# Nanobody substitutions against 5-carboxymethyl-2-hydroxymuconate isomerase

The target is 5-carboxymethyl-2-hydroxymuconate isomerase from Chitinimonas.

Target sequence: MPHITLEYSDNLPDQPDFRALFAELHQALVSLGDVQVNDIKSRAIKLTDWYAGDGNPRHAFVHLKLYFINRRTDEFKRRALAVMQPIVAAHYATSLNERDCQLCFELVDIQGDYYAKIVSN

Starting nanobody, numbered sequentially: QLQLVESGGGLVQPGGSLRLSCEASGSSISNDDVAWYRQAPGKQRELVAWISDDGDTRYADSVKGRFTISRDNAKNTVYLQMNSLRPEDTAIYYCAAQERRGYIIRYHWGKGTPVTVSS

Backbone model:
């Protein structure tokens, strides 16, 4: 843990290098302290079936969910969301300028007793 | 309406220094997070430096130790001090303010200031 899921509508003019984007996000999260880079797993999911607002084709969105075990302070959680925002905005700068684009960020608390990870040697 | 104007760009030799300014007008940025971005021709825009409303800072690895972001809320201005400049720092530099109203953030972008690092 943590996990990042980034879902995005398929009408965005930006085509991020997702390896570069996730590497930047992982380092930003590590910089907060008490986060190990090798624990973070990230994925991007292109959406082909979606609808936004009133259906105007200029509507576009990205939804980033950050999953953490619920042992962090509210301050830590706000910082974690805040540090990712300018990074993602850079990768979607054209979309923000040329579409009615929303970049949405959500932190999802996971109960530690309901999460498990098997690690290799 | 919040407007951002960057200044201080120009031509500089490798190893030189520049100080960029991002002056805001129309409203205060004292409660906004502000960031500097850069974009070279044909490249994706990248985050360079970020400063929160309460003064926390973060830097891209490529500029750590060379660049310093700071804010002067009395002048409604954010600065980027760029030292030990390299040819790969050549780009158009943009400032952006994150205007937060609850959970909604509006991005306000400047028009950019060009920086060229060349012999």
């Amino acid at each position: 843990m943590p996990h990042i899921t980034l879902e995005y509508s398929d009408n965005l003019p930006d085509q991020p290098d997702f390896r570069a984007l996730f590497a930047e996000l992982h380092q930003a999260l590590v910089s907060l302290g008490d986060v190990q880079v090798n624990d973070i797993k990230s994925r991007a999911i292109k959406l082909t079936d979606w609808y936004a607002g009133d259906g105007n084709p200029r509507h576009a969105f990205v939804h980033l969910k950050l999953y953490f075990i619920n042992r962090r302070t509210d301050e830590f959680k706000r910082r974690a969301l805040a540090v990712m925002q300018p990074i993602v905005a850079a990768h979607y700068a054209t979309s923000l300028n040329e579409r009615d684009c929303q970049l949405c960020f959500e932190l999802v608390d996971i109960q530690g007793d309901y999460y498990a990870k098997i690690v290799s040697n | 309406q919040l407007q951002l104007v960057e200044s201080g760009g120009g031509l500089v030799q490798p190893g030189g220094s520049l100080r960029l300014s991002c002056e805001a007008s129309g409203s205060s940025i004292s409660n906004d997070d502000v960031a500097w971005y850069r974009q070279a021709p044909g490249k994706q825009r990248e985050l360079v430096a970020w400063i929160s409303d309460d003064g926390d800072t973060r830097y891209a690895d490529s500029v750590k130790g060379r660049f310093t972001i700071s804010r002067d809320n009395a002048k409604n201005t954010v600065y980027l001090q760029m030292n030990s400049l390299r040819p790969e720092d050549t780009a158009i530099y943009y400032c952006a303010a994150q205007e937060r109203r609850g959970y909604i953030i509006r991005y306000h972008w400047g028009k950019g200031t060009p920086v060229t690092v060349s012999s």

All structures and binding outcomes here are computed rather than measured.

## 1. p.Arg58Leu

With p.Arg58Leu in place, the binder is predicted to far outperform the starting baseline. In CDR2, arginine hydrogen-bonds to target Ser31 and rests against Val83; leucine instead meets target Ala28. Binder Trp50 gains contact with target Ala82 and Val83, and binder Gln98 gains a hydrogen bond to target Gln85. An uncharged side chain probably suits this largely nonpolar patch better. This mutant becomes the baseline.

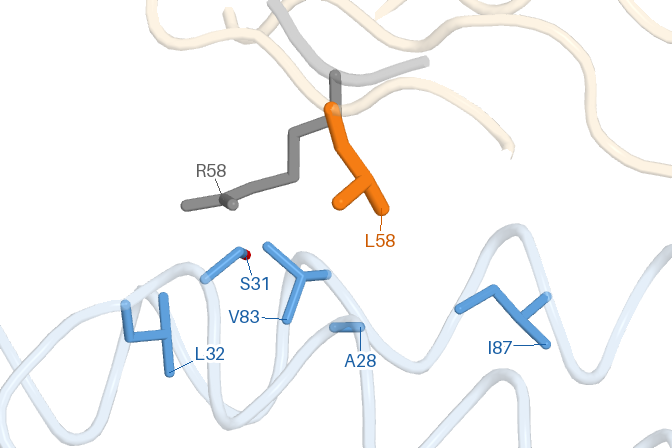
Binder p.Arg58Leu, old side chain gray and new orange, with target Ala28, Ser31, Val83 and Ile87 in blue. These views use one predicted model apiece and draw its polar contacts as dashes; the text goes by what most predictions agree on, which may be fewer bonds.

## 2. p.Trp50Pro and p.Asp56Glu

The computed verdict on p.Trp50Pro with p.Asp56Glu is strongly destabilizing for binding. Proline gives up tryptophan's contacts with target Ala82, Val83 and Pro86, while glutamate keeps the salt bridge to target Arg79. Binder Leu58 and Gln98 also lose their partners. Removing the broad CDR2 ring is the likelier cause, though neither substitution is isolated.

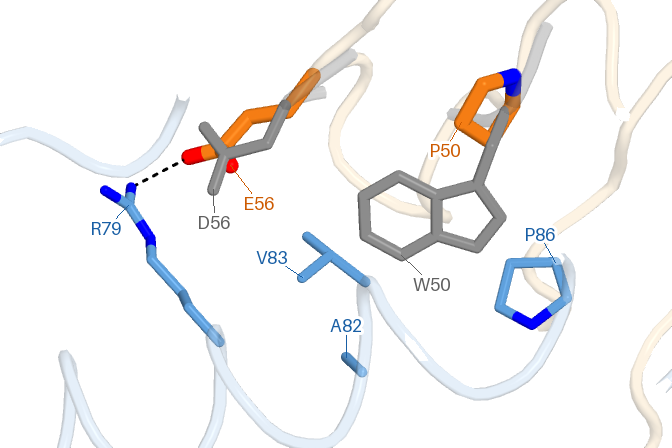
Binder p.Trp50Pro and p.Asp56Glu with target Arg79, Ala82, Val83 and Pro86.

## 3. p.Trp50Gln and p.Leu58Ile

The set p.Trp50Gln and p.Leu58Ile stands far below the baseline in predicted binding. No reliable pose emerges, so the new contacts are unknown. Polar glutamine may be a poor replacement for a ring covering target Ala82, Val83 and Pro86.

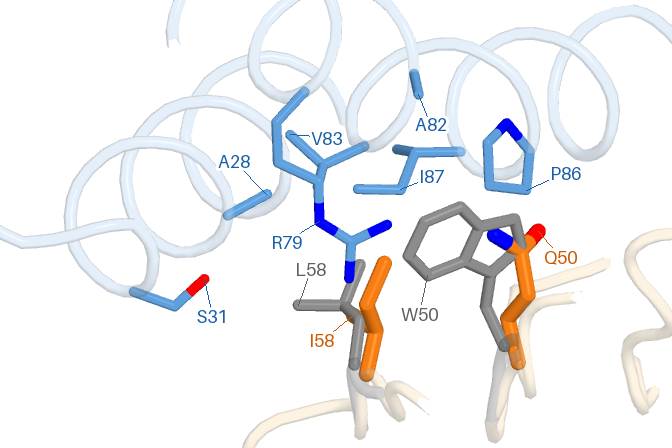
Binder p.Trp50Gln and p.Leu58Ile with target Ala28, Ala82, Val83 and Pro86.

## 4. p.Leu58Gly

Mutant p.Leu58Gly is expected to bind far more loosely than the baseline. The binder cannot be placed with confidence. Glycine removes the side chain that meets target Ala28 and adds backbone flexibility, suggesting that leucine offers more than the absence of arginine's charge.

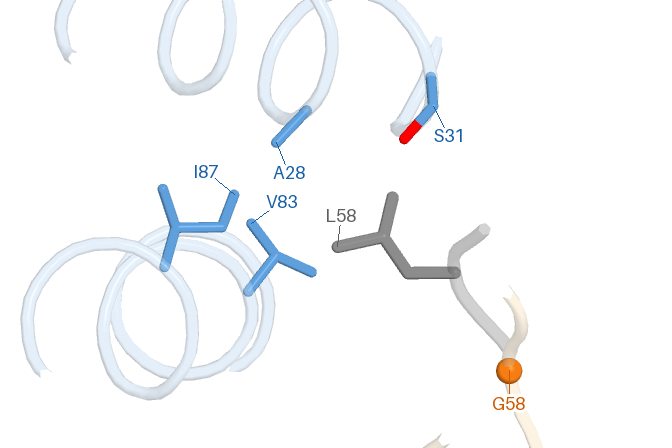
Binder p.Leu58Gly with target Ala28, Ser31, Val83 and Ile87.

## 5. p.Asp33Tyr

After p.Asp33Tyr, predicted affinity is roughly maintained. The CDR1 aspartate only grazes target Ala82, whereas tyrosine lies against it. The added contact brings no clear benefit, and the baseline keeps Asp33.

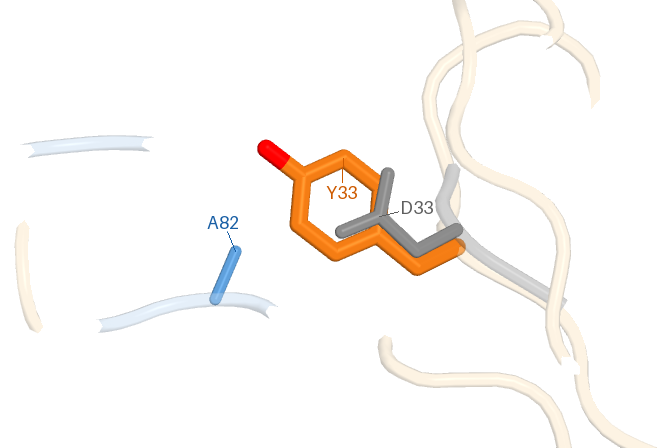
Binder p.Asp33Tyr with target Ala82.

## 6. p.Leu58Ile and p.Tyr107His

Should p.Leu58Ile and p.Tyr107His be made, recognition is predicted to deteriorate sharply. Isoleucine contacts target Val83 rather than Ala28, perhaps because it branches nearer the backbone. In CDR3, the smaller histidine keeps little of tyrosine's contact with target Ala89, and binder Gln98 loses its hydrogen bond. Either substitution could be responsible.

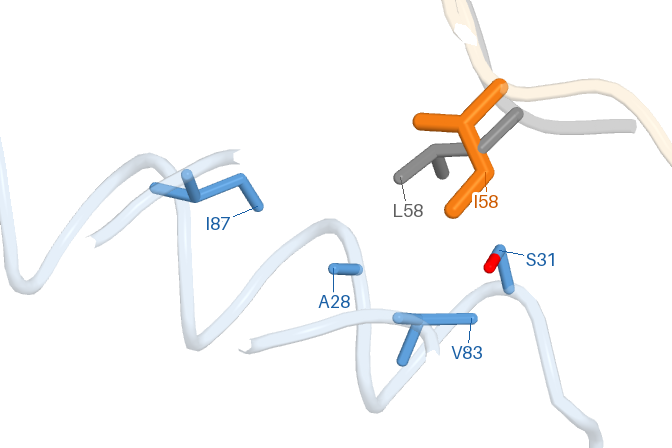
Binder p.Leu58Ile with target Ala28, Ser31, Val83 and Ile87.

## 7. p.Gln98Tyr and p.Arg100Asn

With p.Gln98Tyr and p.Arg100Asn in CDR3, the binder is predicted to underperform the baseline. Tyrosine trades the hydrogen bond to target Gln85 for contact with Pro86, and asparagine loses arginine's faint touch on target Gln85. Binder Tyr107 shifts from target Ala89 to Leu96, while binder Arg45 leaves target Ala93. The new packing apparently does not repay these losses.

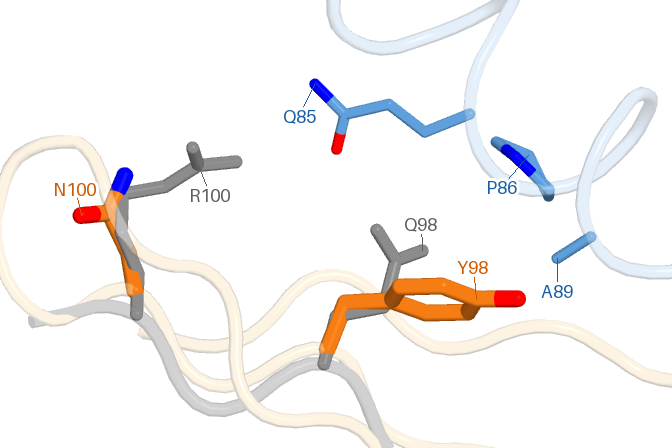
Binder p.Gln98Tyr and p.Arg100Asn with target Gln85, Pro86 and Ala89.

## 8. p.Ile105Pro

For p.Ile105Pro, the computed verdict is strongly destabilizing for binding. Isoleucine only brushes target Gln85, proline makes no lasting contact, and binder Gln98 gains packing against that same target residue. These contacts do not explain the drop; proline may distort the CDR3 backbone.

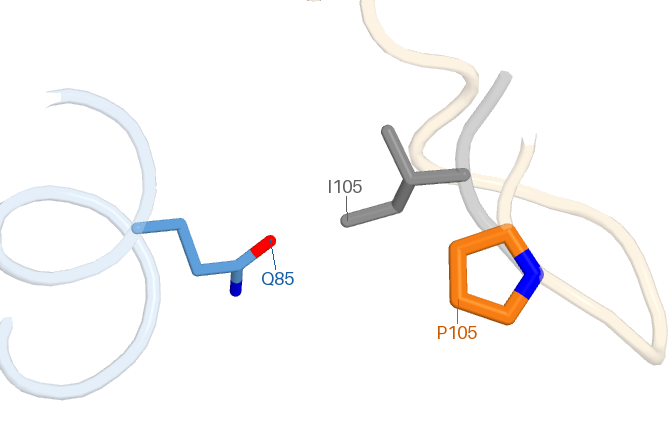
Binder p.Ile105Pro with target Gln85.

## 9. p.Arg100Lys

Substitution p.Arg100Lys stands about level with the baseline in predicted binding. Arginine scarcely reaches target Gln85, and lysine keeps the charge without a steady partner, so little seems at stake. The baseline retains Arg100.

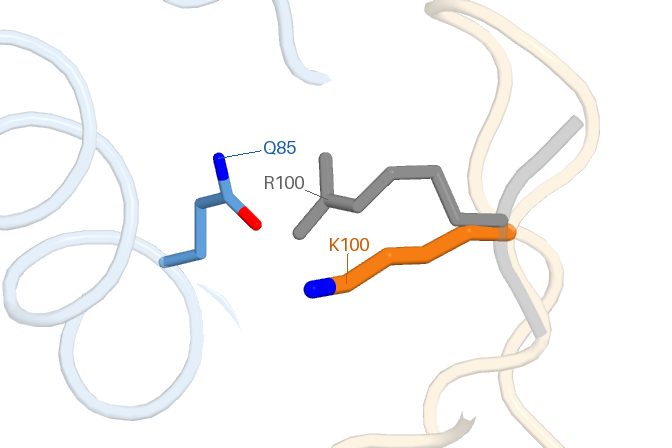
Binder p.Arg100Lys with target Gln85.

## 10. p.Asp54Glu and p.Tyr107Phe

The mutant carrying p.Asp54Glu and p.Tyr107Phe is expected to bind more tightly than the baseline. In CDR2, aspartate has no stable partner, but the longer glutamate forms a salt bridge with target Arg78, despite the nearby negative charge of target Glu75. Phenylalanine sheds tyrosine's hydroxyl and stays against target Ala89. The new bridge is a plausible cause, though the effects are not separated. Both substitutions enter the baseline.

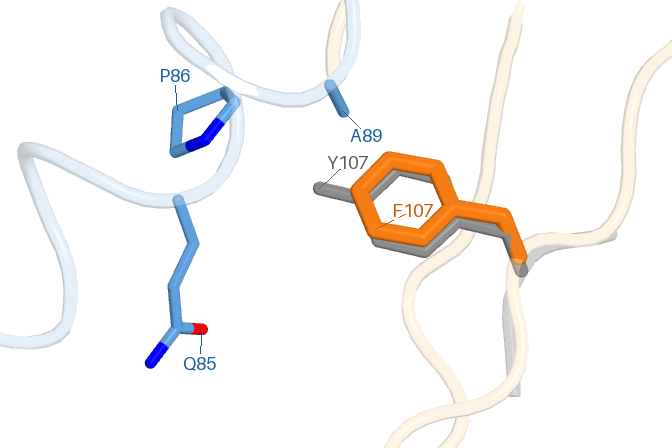
Binder p.Tyr107Phe with target Gln85, Pro86 and Ala89.

## 11. p.Leu58Ile and p.Ile105Leu

After p.Leu58Ile and p.Ile105Leu, predicted affinity worsens greatly. Binder position 58 exchanges target Ala28 and Ile87 for Val83. Binder Leu105 makes fuller contact with target Gln85, but binder Gln98 loses its hydrogen bond there. The resemblance to mutant 6 casts suspicion on isoleucine's shape at position 58.

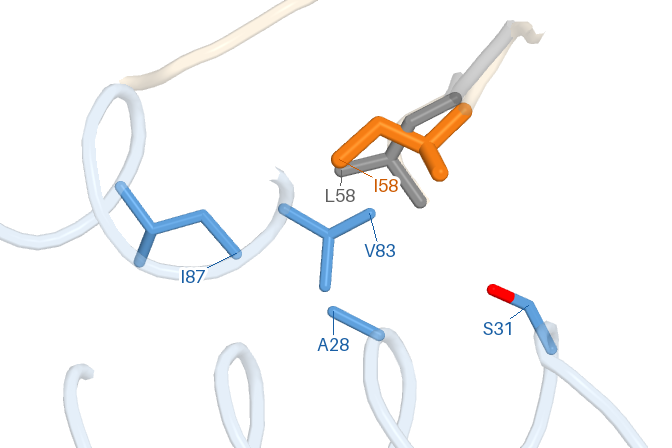
Binder p.Leu58Ile with target Ala28, Val83 and Ile87.

## 12. p.Asp33Leu and p.Gln98Phe

Should p.Asp33Leu and p.Gln98Phe be made, modelled recognition deteriorates steeply. Leucine turns a marginal contact into packing on target Ala82 and Pro86. Phenylalanine covers target Gln85, Pro86 and Ala89 but cannot supply glutamine's hydrogen bond. Despite further packing gains elsewhere, binder Glu54 loses its salt bridge, and binder Trp50 and Gln44 lose packing on target Ala82 and His91, respectively. The added bulk may shift the binder away from more useful contacts.

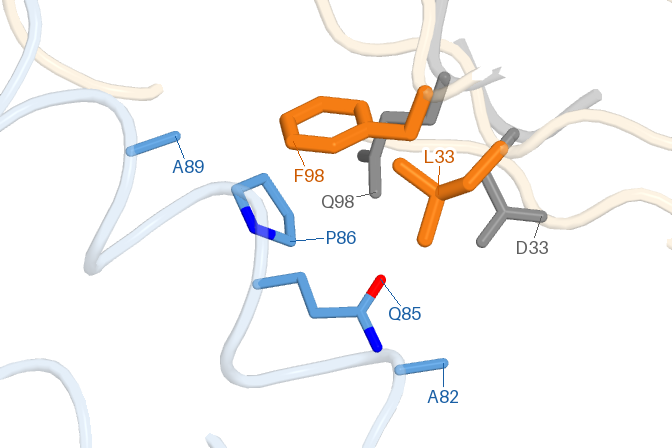
Binder p.Asp33Leu and p.Gln98Phe with target Ala82, Gln85, Pro86 and Ala89.

## 13. p.Asp33Ser and p.Glu54Asp

With p.Asp33Ser and p.Glu54Asp in place, the binder is predicted to underperform the baseline. Serine drops a slight contact with target Ala82, and aspartate no longer bridges to target Arg78. This supports a role for glutamate's reach, although serine may share the cost.

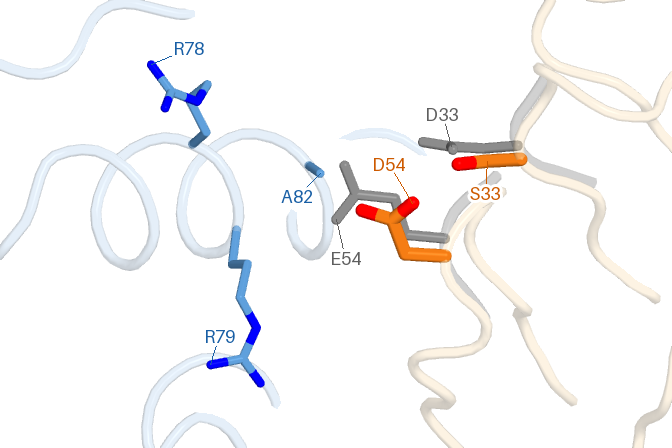
Binder p.Asp33Ser and p.Glu54Asp with target Arg78, Arg79 and Ala82.

## 14. p.Asp56Glu and p.Phe107Trp

The pair p.Asp56Glu and p.Phe107Trp is computed to be strongly destabilizing for binding. Glutamate keeps the bridge to target Arg79 and adds packing there, while tryptophan spreads beyond target Ala89 to Gln85 and Pro86. Binder Glu54, however, loses target Arg78. Either larger side chain may disturb the fit.

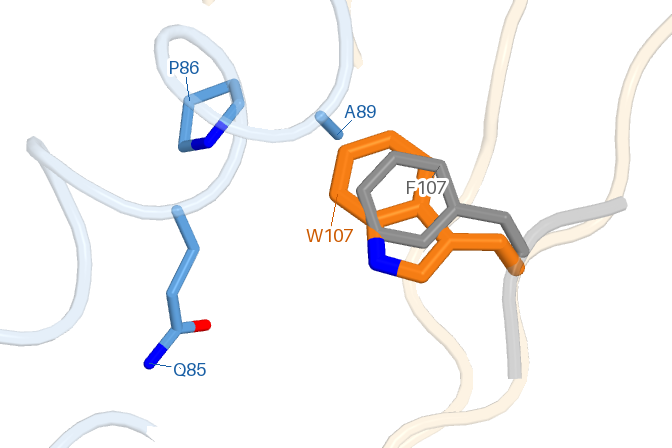
Binder p.Phe107Trp with target Gln85, Pro86 and Ala89.

## 15. p.Trp50Leu and p.Leu58Phe

The set p.Trp50Leu and p.Leu58Phe falls far short of the baseline in predicted binding. Of tryptophan's partners, binder Leu50 keeps only target Pro86. Phenylalanine retains target Ala28 and trades Ile87 for Ser31 and Val83. Some contacts appear elsewhere, but both CDR2 salt bridges disappear, suggesting that redistributing bulk unseats the loop.

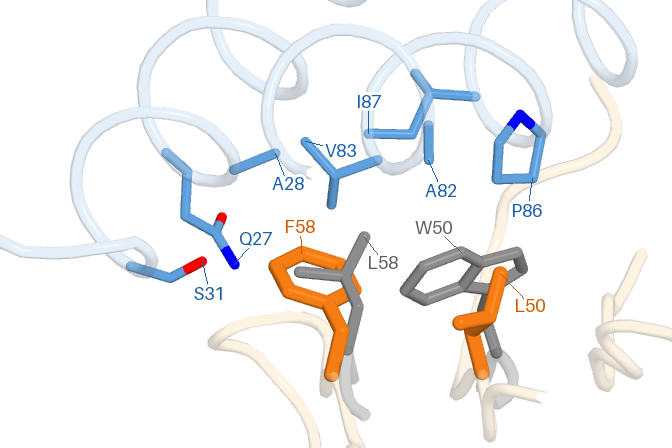
Binder p.Trp50Leu and p.Leu58Phe with target Ala28, Ser31, Ala82, Val83, Pro86 and Ile87.

## 16. p.Asp56Gln and p.Phe107Asp

The mutant with p.Asp56Gln and p.Phe107Asp is expected to bind far more loosely than the baseline. Its pose is too uncertain to assign contacts. Glutamine removes the charge that pairs with target Arg79, and aspartate replaces the ring on nonpolar target Ala89 with a charge; both plausibly hurt.

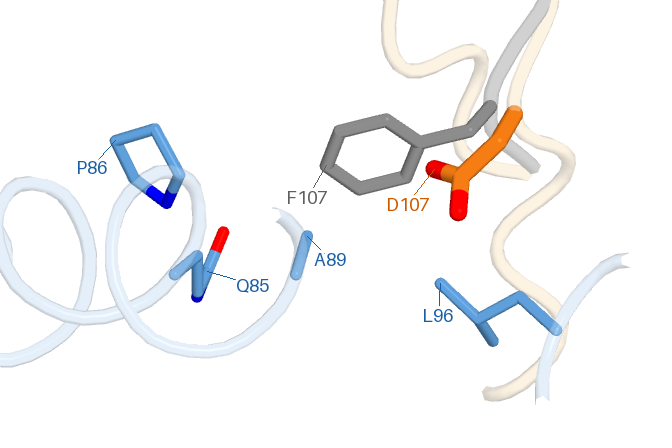
Binder p.Phe107Asp, overlaid on the baseline pose, with target Gln85, Pro86, Ala89 and Leu96.

## Final design and target preferences

The best design is mutant 10, carrying p.Asp54Glu, p.Arg58Leu and p.Tyr107Phe. It is predicted to bind far better than the start, with moderate confidence in its modelled interface.

Final sequence: QLQLVESGGGLVQPGGSLRLSCEASGSSISNDDVAWYRQAPGKQRELVAWISDEGDTLYADSVKGRFTISRDNAKNTVYLQMNSLRPEDTAIYYCAAQERRGYIIRFHWGKGTPVTVSS

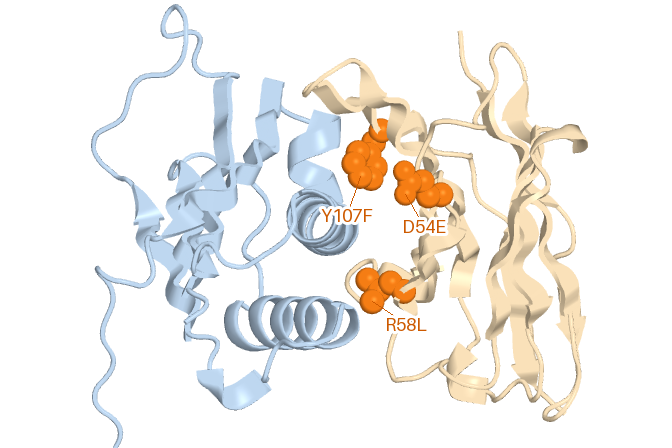
The final complex, target pale blue and binder pale orange, with side chains that differ from the start as orange spheres.

On this helical surface, the predictions favor a closely fitted nonpolar core: binder Trp50 over target Ala82, Val83 and Pro86, binder Leu58 against target Ala28 and Ile87, and phenylalanine or tyrosine at binder position 107 on target Ala89. Framework Tyr37, Gln44 and Leu47, never varied, add contacts around target Pro86, Ala90 and His91.

Around that core, they favor polar groups with suitable reach: binder Glu54 for target Arg78, binder Asp56 for target Arg79, and binder Gln98 for target Gln85. The binder tolerates tyrosine at 33 and lysine at 100 without clear gain.

The predictions disfavor arginine or glycine at binder position 58 and proline at 105. On evidence from paired substitutions only, they also disfavor shrinking Trp50, isoleucine or phenylalanine at 58, replacing Asp56, aromatics at 98, and histidine, tryptophan or aspartate at 107. Extra packing is not favored when it comes at the expense of the salt bridges or the Gln98 hydrogen bond.